# Side-chain swaps in an antibody Fv against an HTH hxlR-type protein

The target is an HTH hxlR-type domain-containing protein: MGKIKETSTHFENKKMLADECSEVYAAGIIGGQWSLVICSWLTNGKMRFGELKKAIPNITERMLTMQLRKLEKHRILTRTVYAEVPPRVEYELTEIGYELKPIITQLEQWGERHKNLDIK

The starting Fv is: VH: QVQLVQSGAEVKKPGSSVKVSCKASGGTSRRVIVHWVRQAPGQGLEWMGGIIPPVGRADYNQRFKGRVTITADESTSTAYMELSSLRSEDTAVYYCARNKGRSLLMNILVYWGQGTLVTVSS VL: DIVMTQTPLSLSVTPGQPASISCRSSQSLQYLNGNAYLHWYLQKPGQSPQLLISFVSNRASGVPDRFSGSGSGTDFTLKISRVEAEDVGVYYCMQNDRTTATFGQGTKLEIK

Predicted structure:
């Protein structure tokens, strides 16, 4: 009886909260400030890497690359490479990625209200 | 509060160009799309295009492609719409419009300029 | 290009009576259950347009609750439960899916 216990406790410790809570799963994809801002800009159409970097203050090229790769991995956006010199790379939201637009809108509205609570 | 103030009315001859300005004041954020919408006399609203000021890229309604140029000067918080090869059908009121300040979301046109009448006549 | 079709193009209403304006898109604007890229504007006489309702049903700040929006897919409706004199003007639906925006033809509301 006690010898079976190790595998149960070990599985529980390896269990990700994201596996049990859909909102935590979603936050792991879009919950960071960089992912939210990237998605917000892309709701306005395709953007090149340089355009996103100009649009997002203080983001480094390394951070932008990392965030775009994460979003691509989760099929939130697609990356298209055009054979030019230098190569032109464009990013665009997928259909599922566009479903984030009203969610981001509601998050922004809630954040506005919460930020203003300290006024009185 | 955000105000969008446009340049004054213009009278133009066919074949010429017009450039309308739209200056934002009293706002907080400059990172919203600025849109241009026109309205011919007695007619409805027609979207012409929009620009993302910090990026400088404009997107256009295909109907106007080749004749309209939308630009922005972020240092003065001013957007511009230039329409070339004017025809009598281009007689209209031209509006600029934009979303709320800190929203990066789509072209929900919350703030509107006062409109600029452009009259094209021989 | 998404074509937006409004009906009726003109409405004459007795004060205190309801009004209903229909907007139909040439393709679905729905991207999430209960939500779509469909907005309503009012242009009062001699004024610039103003936002009434965003995302089908969300009233803009300062818009009275006698205005309501509904619909899904390709079919959307703006309702005014009790028309008042200040409601005169031209009502437009607008879609902004992706990179383009298009307006309906407009519905002129007048008081009898």

Binder residues carry H: for the heavy chain or L: for the light chain, and target residues have no prefix. Numbering is sequential along each chain, not an antibody scheme. All structures and binding outcomes here are computed predictions, not measurements.

The site is largely helical. The heavy chain's CDR-H1 and CDR-H2 loops cover W41, N44, E51 and A55, while CDR-H3 reaches from V37 and S40 to I104, T105 and E112. The light chain lies along E95, Y98, K101 and P102. Each variant is compared with the working design, the best so far.

Variant 1. H:L104R replaces a CDR-H3 leucine that rests on V37 and S40. Predicted binding is about the same, and the starting Fv remains the working design. The arginine lies against W41, and its backbone hydrogen-bonds to N44, apparently an even trade.

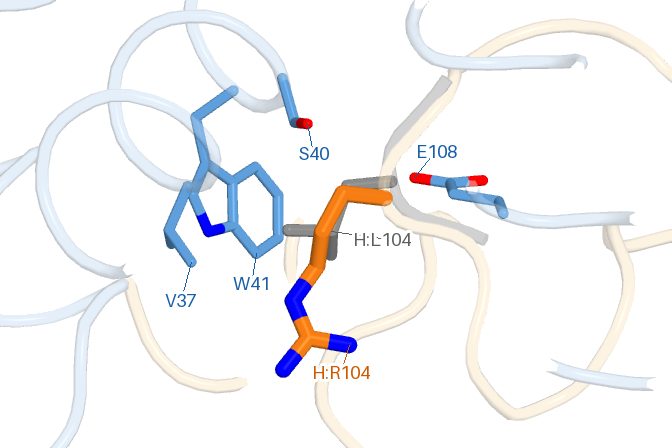
H:L104R beside target V37, S40, W41 and E108, with the old side chain gray, the new one orange and target residues blue. Here and below, any dashes link polar atoms that lie close in one sampled model; the text goes by what most predictions agree on, which may be fewer bonds.

Variant 2. H:S103R in CDR-H3 and L:L32N in CDR-L1 change residues that only graze E108 and P102, respectively. Predicted binding hardly moves, so neither swap is kept. The arginine forms salt bridges with E108 and E112, and the asparagine brushes E99. The new charge pairs may only repay the cost of shedding water.

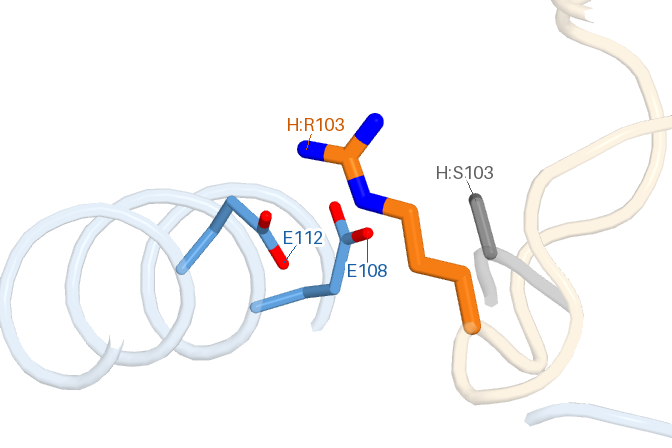
H:S103R beside target E108 and E112.

Variant 3. H:S103F changes the same serine near E108, while H:M106D replaces a CDR-H3 methionine that skims N44. Predicted binding is essentially unchanged, and the working design stays. The phenylalanine rests on E108 and E112, the aspartate finds no lasting partner, and H:R31 leaves P57. As with arginine, extra contact at H:103 brings no evident gain.

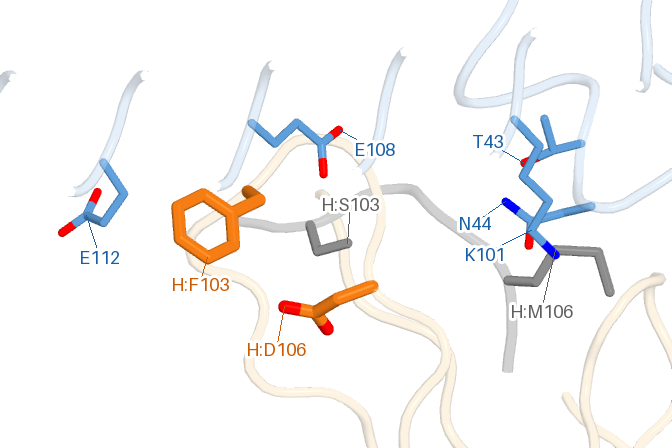
H:S103F and H:M106D with target T43, N44, K101, E108 and E112.

Variant 4. L:N35F in CDR-L1 and L:N96K in CDR-L3 replace asparagines that scarcely reach Q106 and K101, respectively. Predicted binding is stronger, and both swaps enter the working design. The phenylalanine lies across P102, T105 and Q106, whereas the lysine only grazes N44 and K101. A ring covering this helix surface is the likelier cause, though neither swap is tested alone.

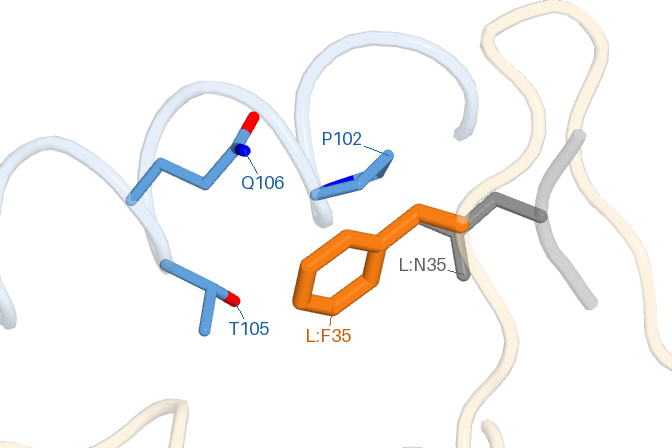
L:N35F with target P102, T105 and Q106.

Variant 5. H:P54A removes a CDR-H2 proline that brushes K54, and L:L32S removes a leucine now resting on E99. The pair gives stronger predicted binding and is carried forward. The alanine touches W41 and K54 only lightly, and the serine has no stable contact. Elsewhere, H:M106 gains a backbone hydrogen bond to E108 and contact with E112, while some other packing is lost. The local contacts do not explain the gain, which may reflect how the loops settle.

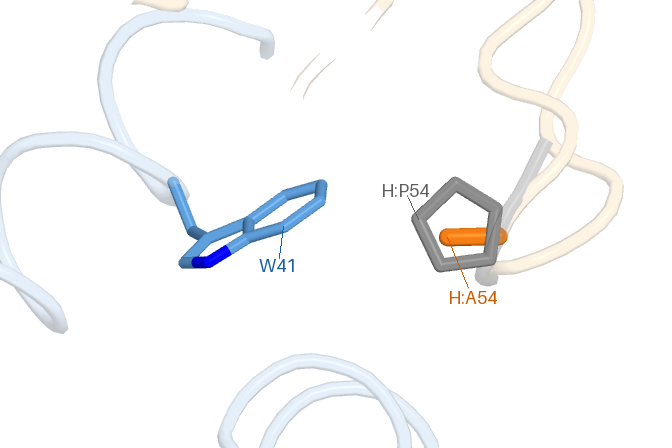
H:P54A beside target W41.

Variant 6. H:L105T shortens a CDR-H3 leucine that touches S40, T43, K101, I104, T105 and E108 and hydrogen-bonds to E108 through its backbone. Predicted binding is stronger, and this becomes the working design. The threonine keeps the backbone bond and the packing against S40 and E108, and adds hydrogen bonds to the target's T105 and E108. This swap is isolated, so the gain belongs to it. A small side chain with a hydroxyl probably suits these polar neighbors better than leucine does.

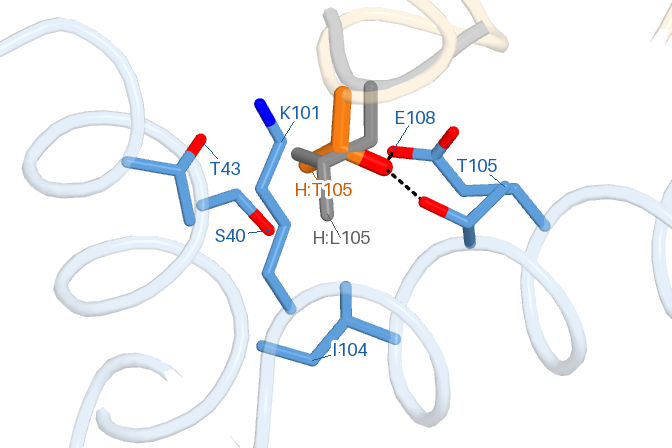
H:L105T among target S40, T43, K101, I104, T105 and E108.

Variant 7. H:R102S removes a CDR-H3 arginine lying against the like-charged K115, and L:F55Y adds a hydroxyl to a CDR-L2 ring resting on T105. Predicted binding is much weaker, and both swaps are dropped. The serine touches E108, the tyrosine loses steady contact, and H:L104 shifts from S40 and W41 to Q109. Any relief of charge repulsion seems outweighed by this rearrangement, which either swap could cause.

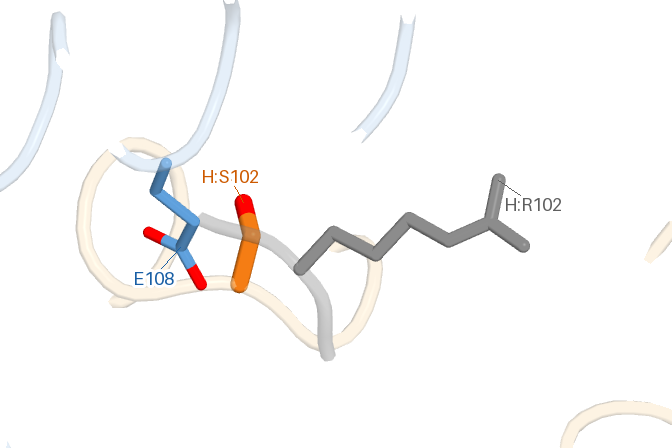
H:R102S near target E108, with the old binder laid onto the new pose.

Variant 8. L:F35I replaces the ring on P102, T105 and Q106, and L:F55S removes the other ring on T105. Predicted binding stays about level, so the working design is unchanged. The isoleucine holds P102 and Q106, while the serine makes no lasting contact. A branched hydrophobic side chain appears adequate at L:35, and the ring at L:55 looks dispensable.

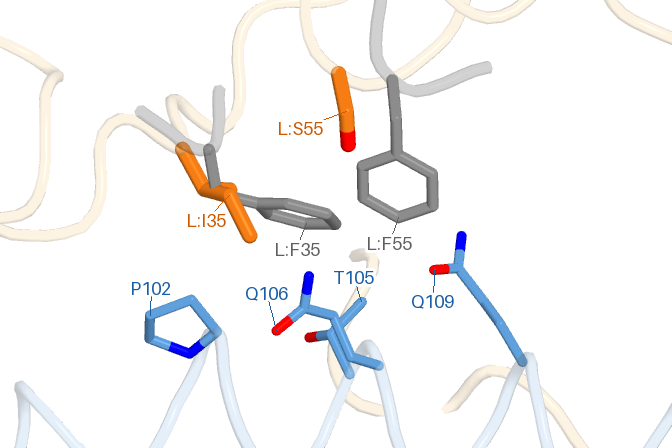
L:F35I and L:F55S with target P102, T105, Q106 and Q109.

Variant 9. H:M106E changes a methionine now against E108 and Q109, and L:N33E changes a CDR-L1 asparagine on P102. There is little difference in predicted binding, and neither is retained. H:E106 hydrogen-bonds to Q109, while L:E33 has no steady partner. Salt bridges gained by H:R57 and H:R102 may offset the lost packing.

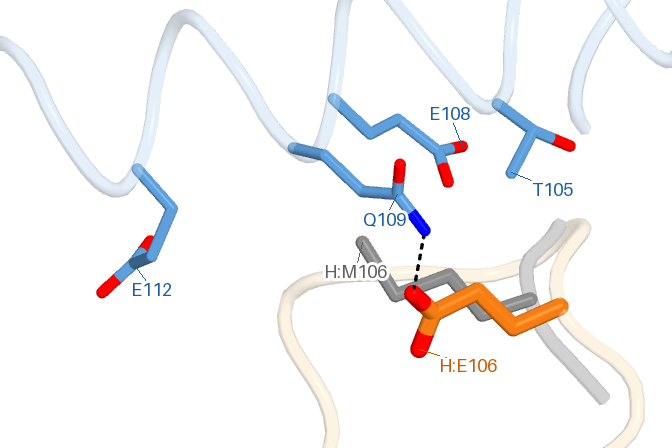
H:M106E with target T105, E108, Q109 and E112.

Variant 10. L:F35H puts a smaller, more polar ring in place of the phenylalanine spanning P102, T105 and Q106. Predicted binding is weaker, so phenylalanine stays. The histidine keeps only P102, and the backbone bonds from H:L104 and H:T105 to E108 disappear. Taken with the tolerated isoleucine, this suggests that hydrophobic coverage matters more here than aromaticity.

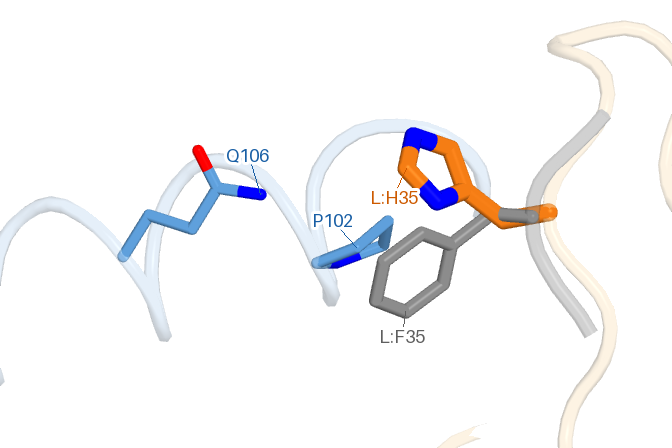
L:F35H near target P102 and Q106, with the old binder laid onto the new pose.

Variant 11. H:L104Y enlarges the leucine now on S40 and W41, and L:Y31R replaces a CDR-L1 tyrosine on P102. The result is far weaker predicted binding, and the variant is set aside. The new tyrosine keeps the backbone bond to E108 but lies against T105, E108 and Q109, hydrogen-bonding to E112. The arginine pairs with E95 and touches Y98. These contacts apparently fail to replace the original packing, though the two swaps' effects cannot be separated.

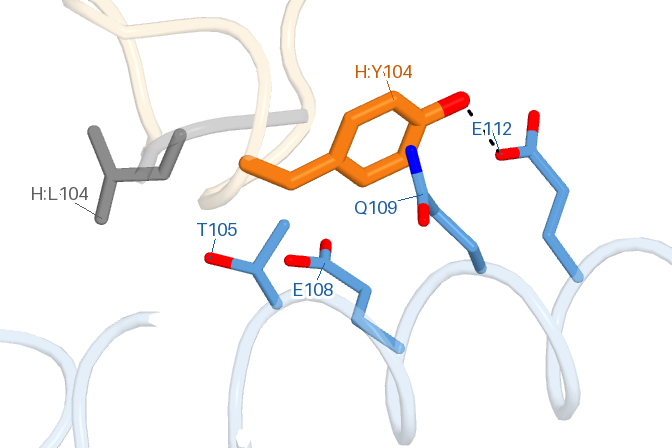
H:L104Y near target T105, E108, Q109 and E112, with the old binder laid onto the new pose.

Variant 12. L:F35P replaces the ring on P102, T105 and Q106, while L:D97L removes a CDR-L3 aspartate that holds K101 by a salt bridge and a backbone hydrogen bond. Predicted binding weakens, and neither swap is kept. The leucine retains only the backbone bond, and the proline touches P102 and Q106. Since isoleucine covers the same residues without evident cost, the lost salt bridge is a plausible cause, although proline may also distort its loop.

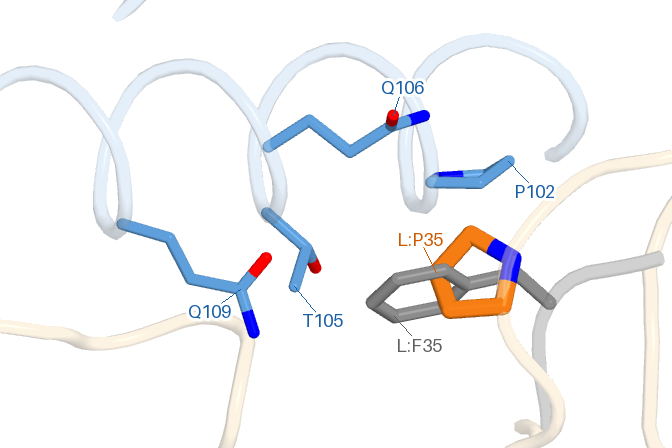
L:F35P with target P102, T105, Q106 and Q109.

Variant 13. H:L104R again replaces the leucine, here resting on S40 and W41, and L:D97Q neutralizes the aspartate paired with K101. Binding is predicted to be weaker, so the working design stands. The arginine moves to T105, E108 and Q109 and forms a salt bridge with E112. The glutamine keeps only the backbone bond to K101. Arginine's neutral result in variant 1 points toward the missing L:D97 charge, but the surrounding design has changed, so either swap may contribute.

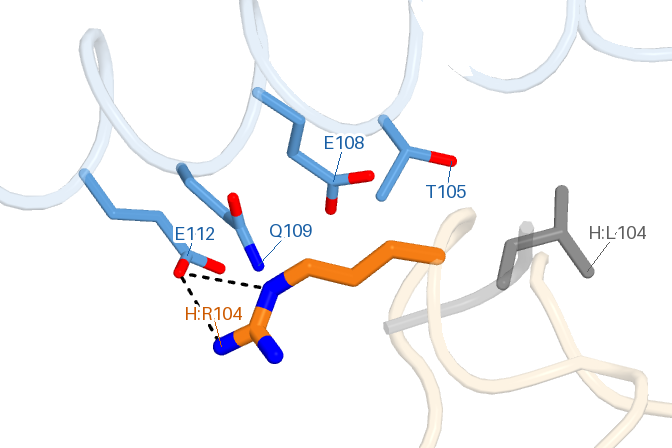
H:L104R near target T105, E108, Q109 and E112, with the old binder laid onto the new pose.

Variant 14. H:V55I enlarges a CDR-H2 valine on E51 and A55, and L:Y31H replaces the tyrosine on P102. Predicted binding is much the same, and the swaps are not adopted. The isoleucine keeps valine's partners, while the histidine touches Y98 as well as P102. Both positions seem to accept modest changes that preserve their packing.

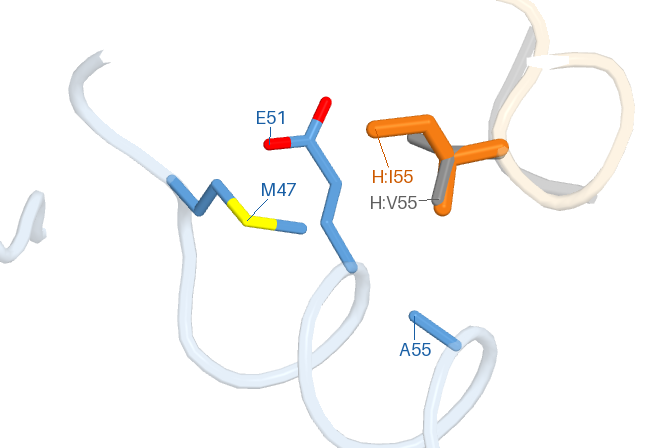
H:V55I with target M47, E51 and A55.

The best design is variant 6, which carries H:P54A, H:L105T, L:L32S, L:N35F and L:N96K. Its predicted binding is far stronger than that of the starting Fv, and its interface is modeled with confidence.

Its sequence is: VH: QVQLVQSGAEVKKPGSSVKVSCKASGGTSRRVIVHWVRQAPGQGLEWMGGIIPAVGRADYNQRFKGRVTITADESTSTAYMELSSLRSEDTAVYYCARNKGRSLTMNILVYWGQGTLVTVSS VL: DIVMTQTPLSLSVTPGQPASISCRSSQSLQYSNGFAYLHWYLQKPGQSPQLLISFVSNRASGVPDRFSGSGSGTDFTLKISRVEAEDVGVYYCMQKDRTTATFGQGTKLEIK

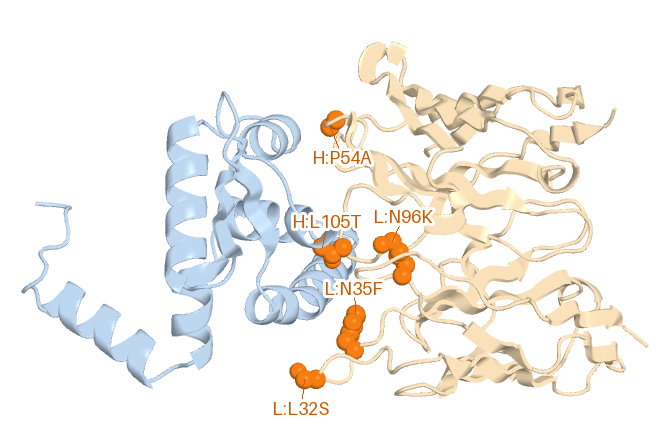
The final complex, with the target pale blue, the binder pale orange and the side chains that differ from the start as orange spheres.

The predictions favor a binder that closely fits the helix running from K101 to Q109 while staying against S40 and W41. The clearest preferences are threonine over leucine at H:105, for hydrogen bonds to the target's T105 and E108, and a hydrophobic side chain such as phenylalanine at L:35, over P102 and Q106. Paired swaps give less certain support to an acid at L:97 facing K101, leucine at H:104, arginine at H:102, a ring at L:31, and small residues at H:54 and L:32.

The predictions disfavor histidine at L:35, along with combinations that remove the salt bridge to K101 or draw H:104 away from S40 and W41. They show no evident reward for extra polar contacts to E112, so the existing fit should not be traded for them.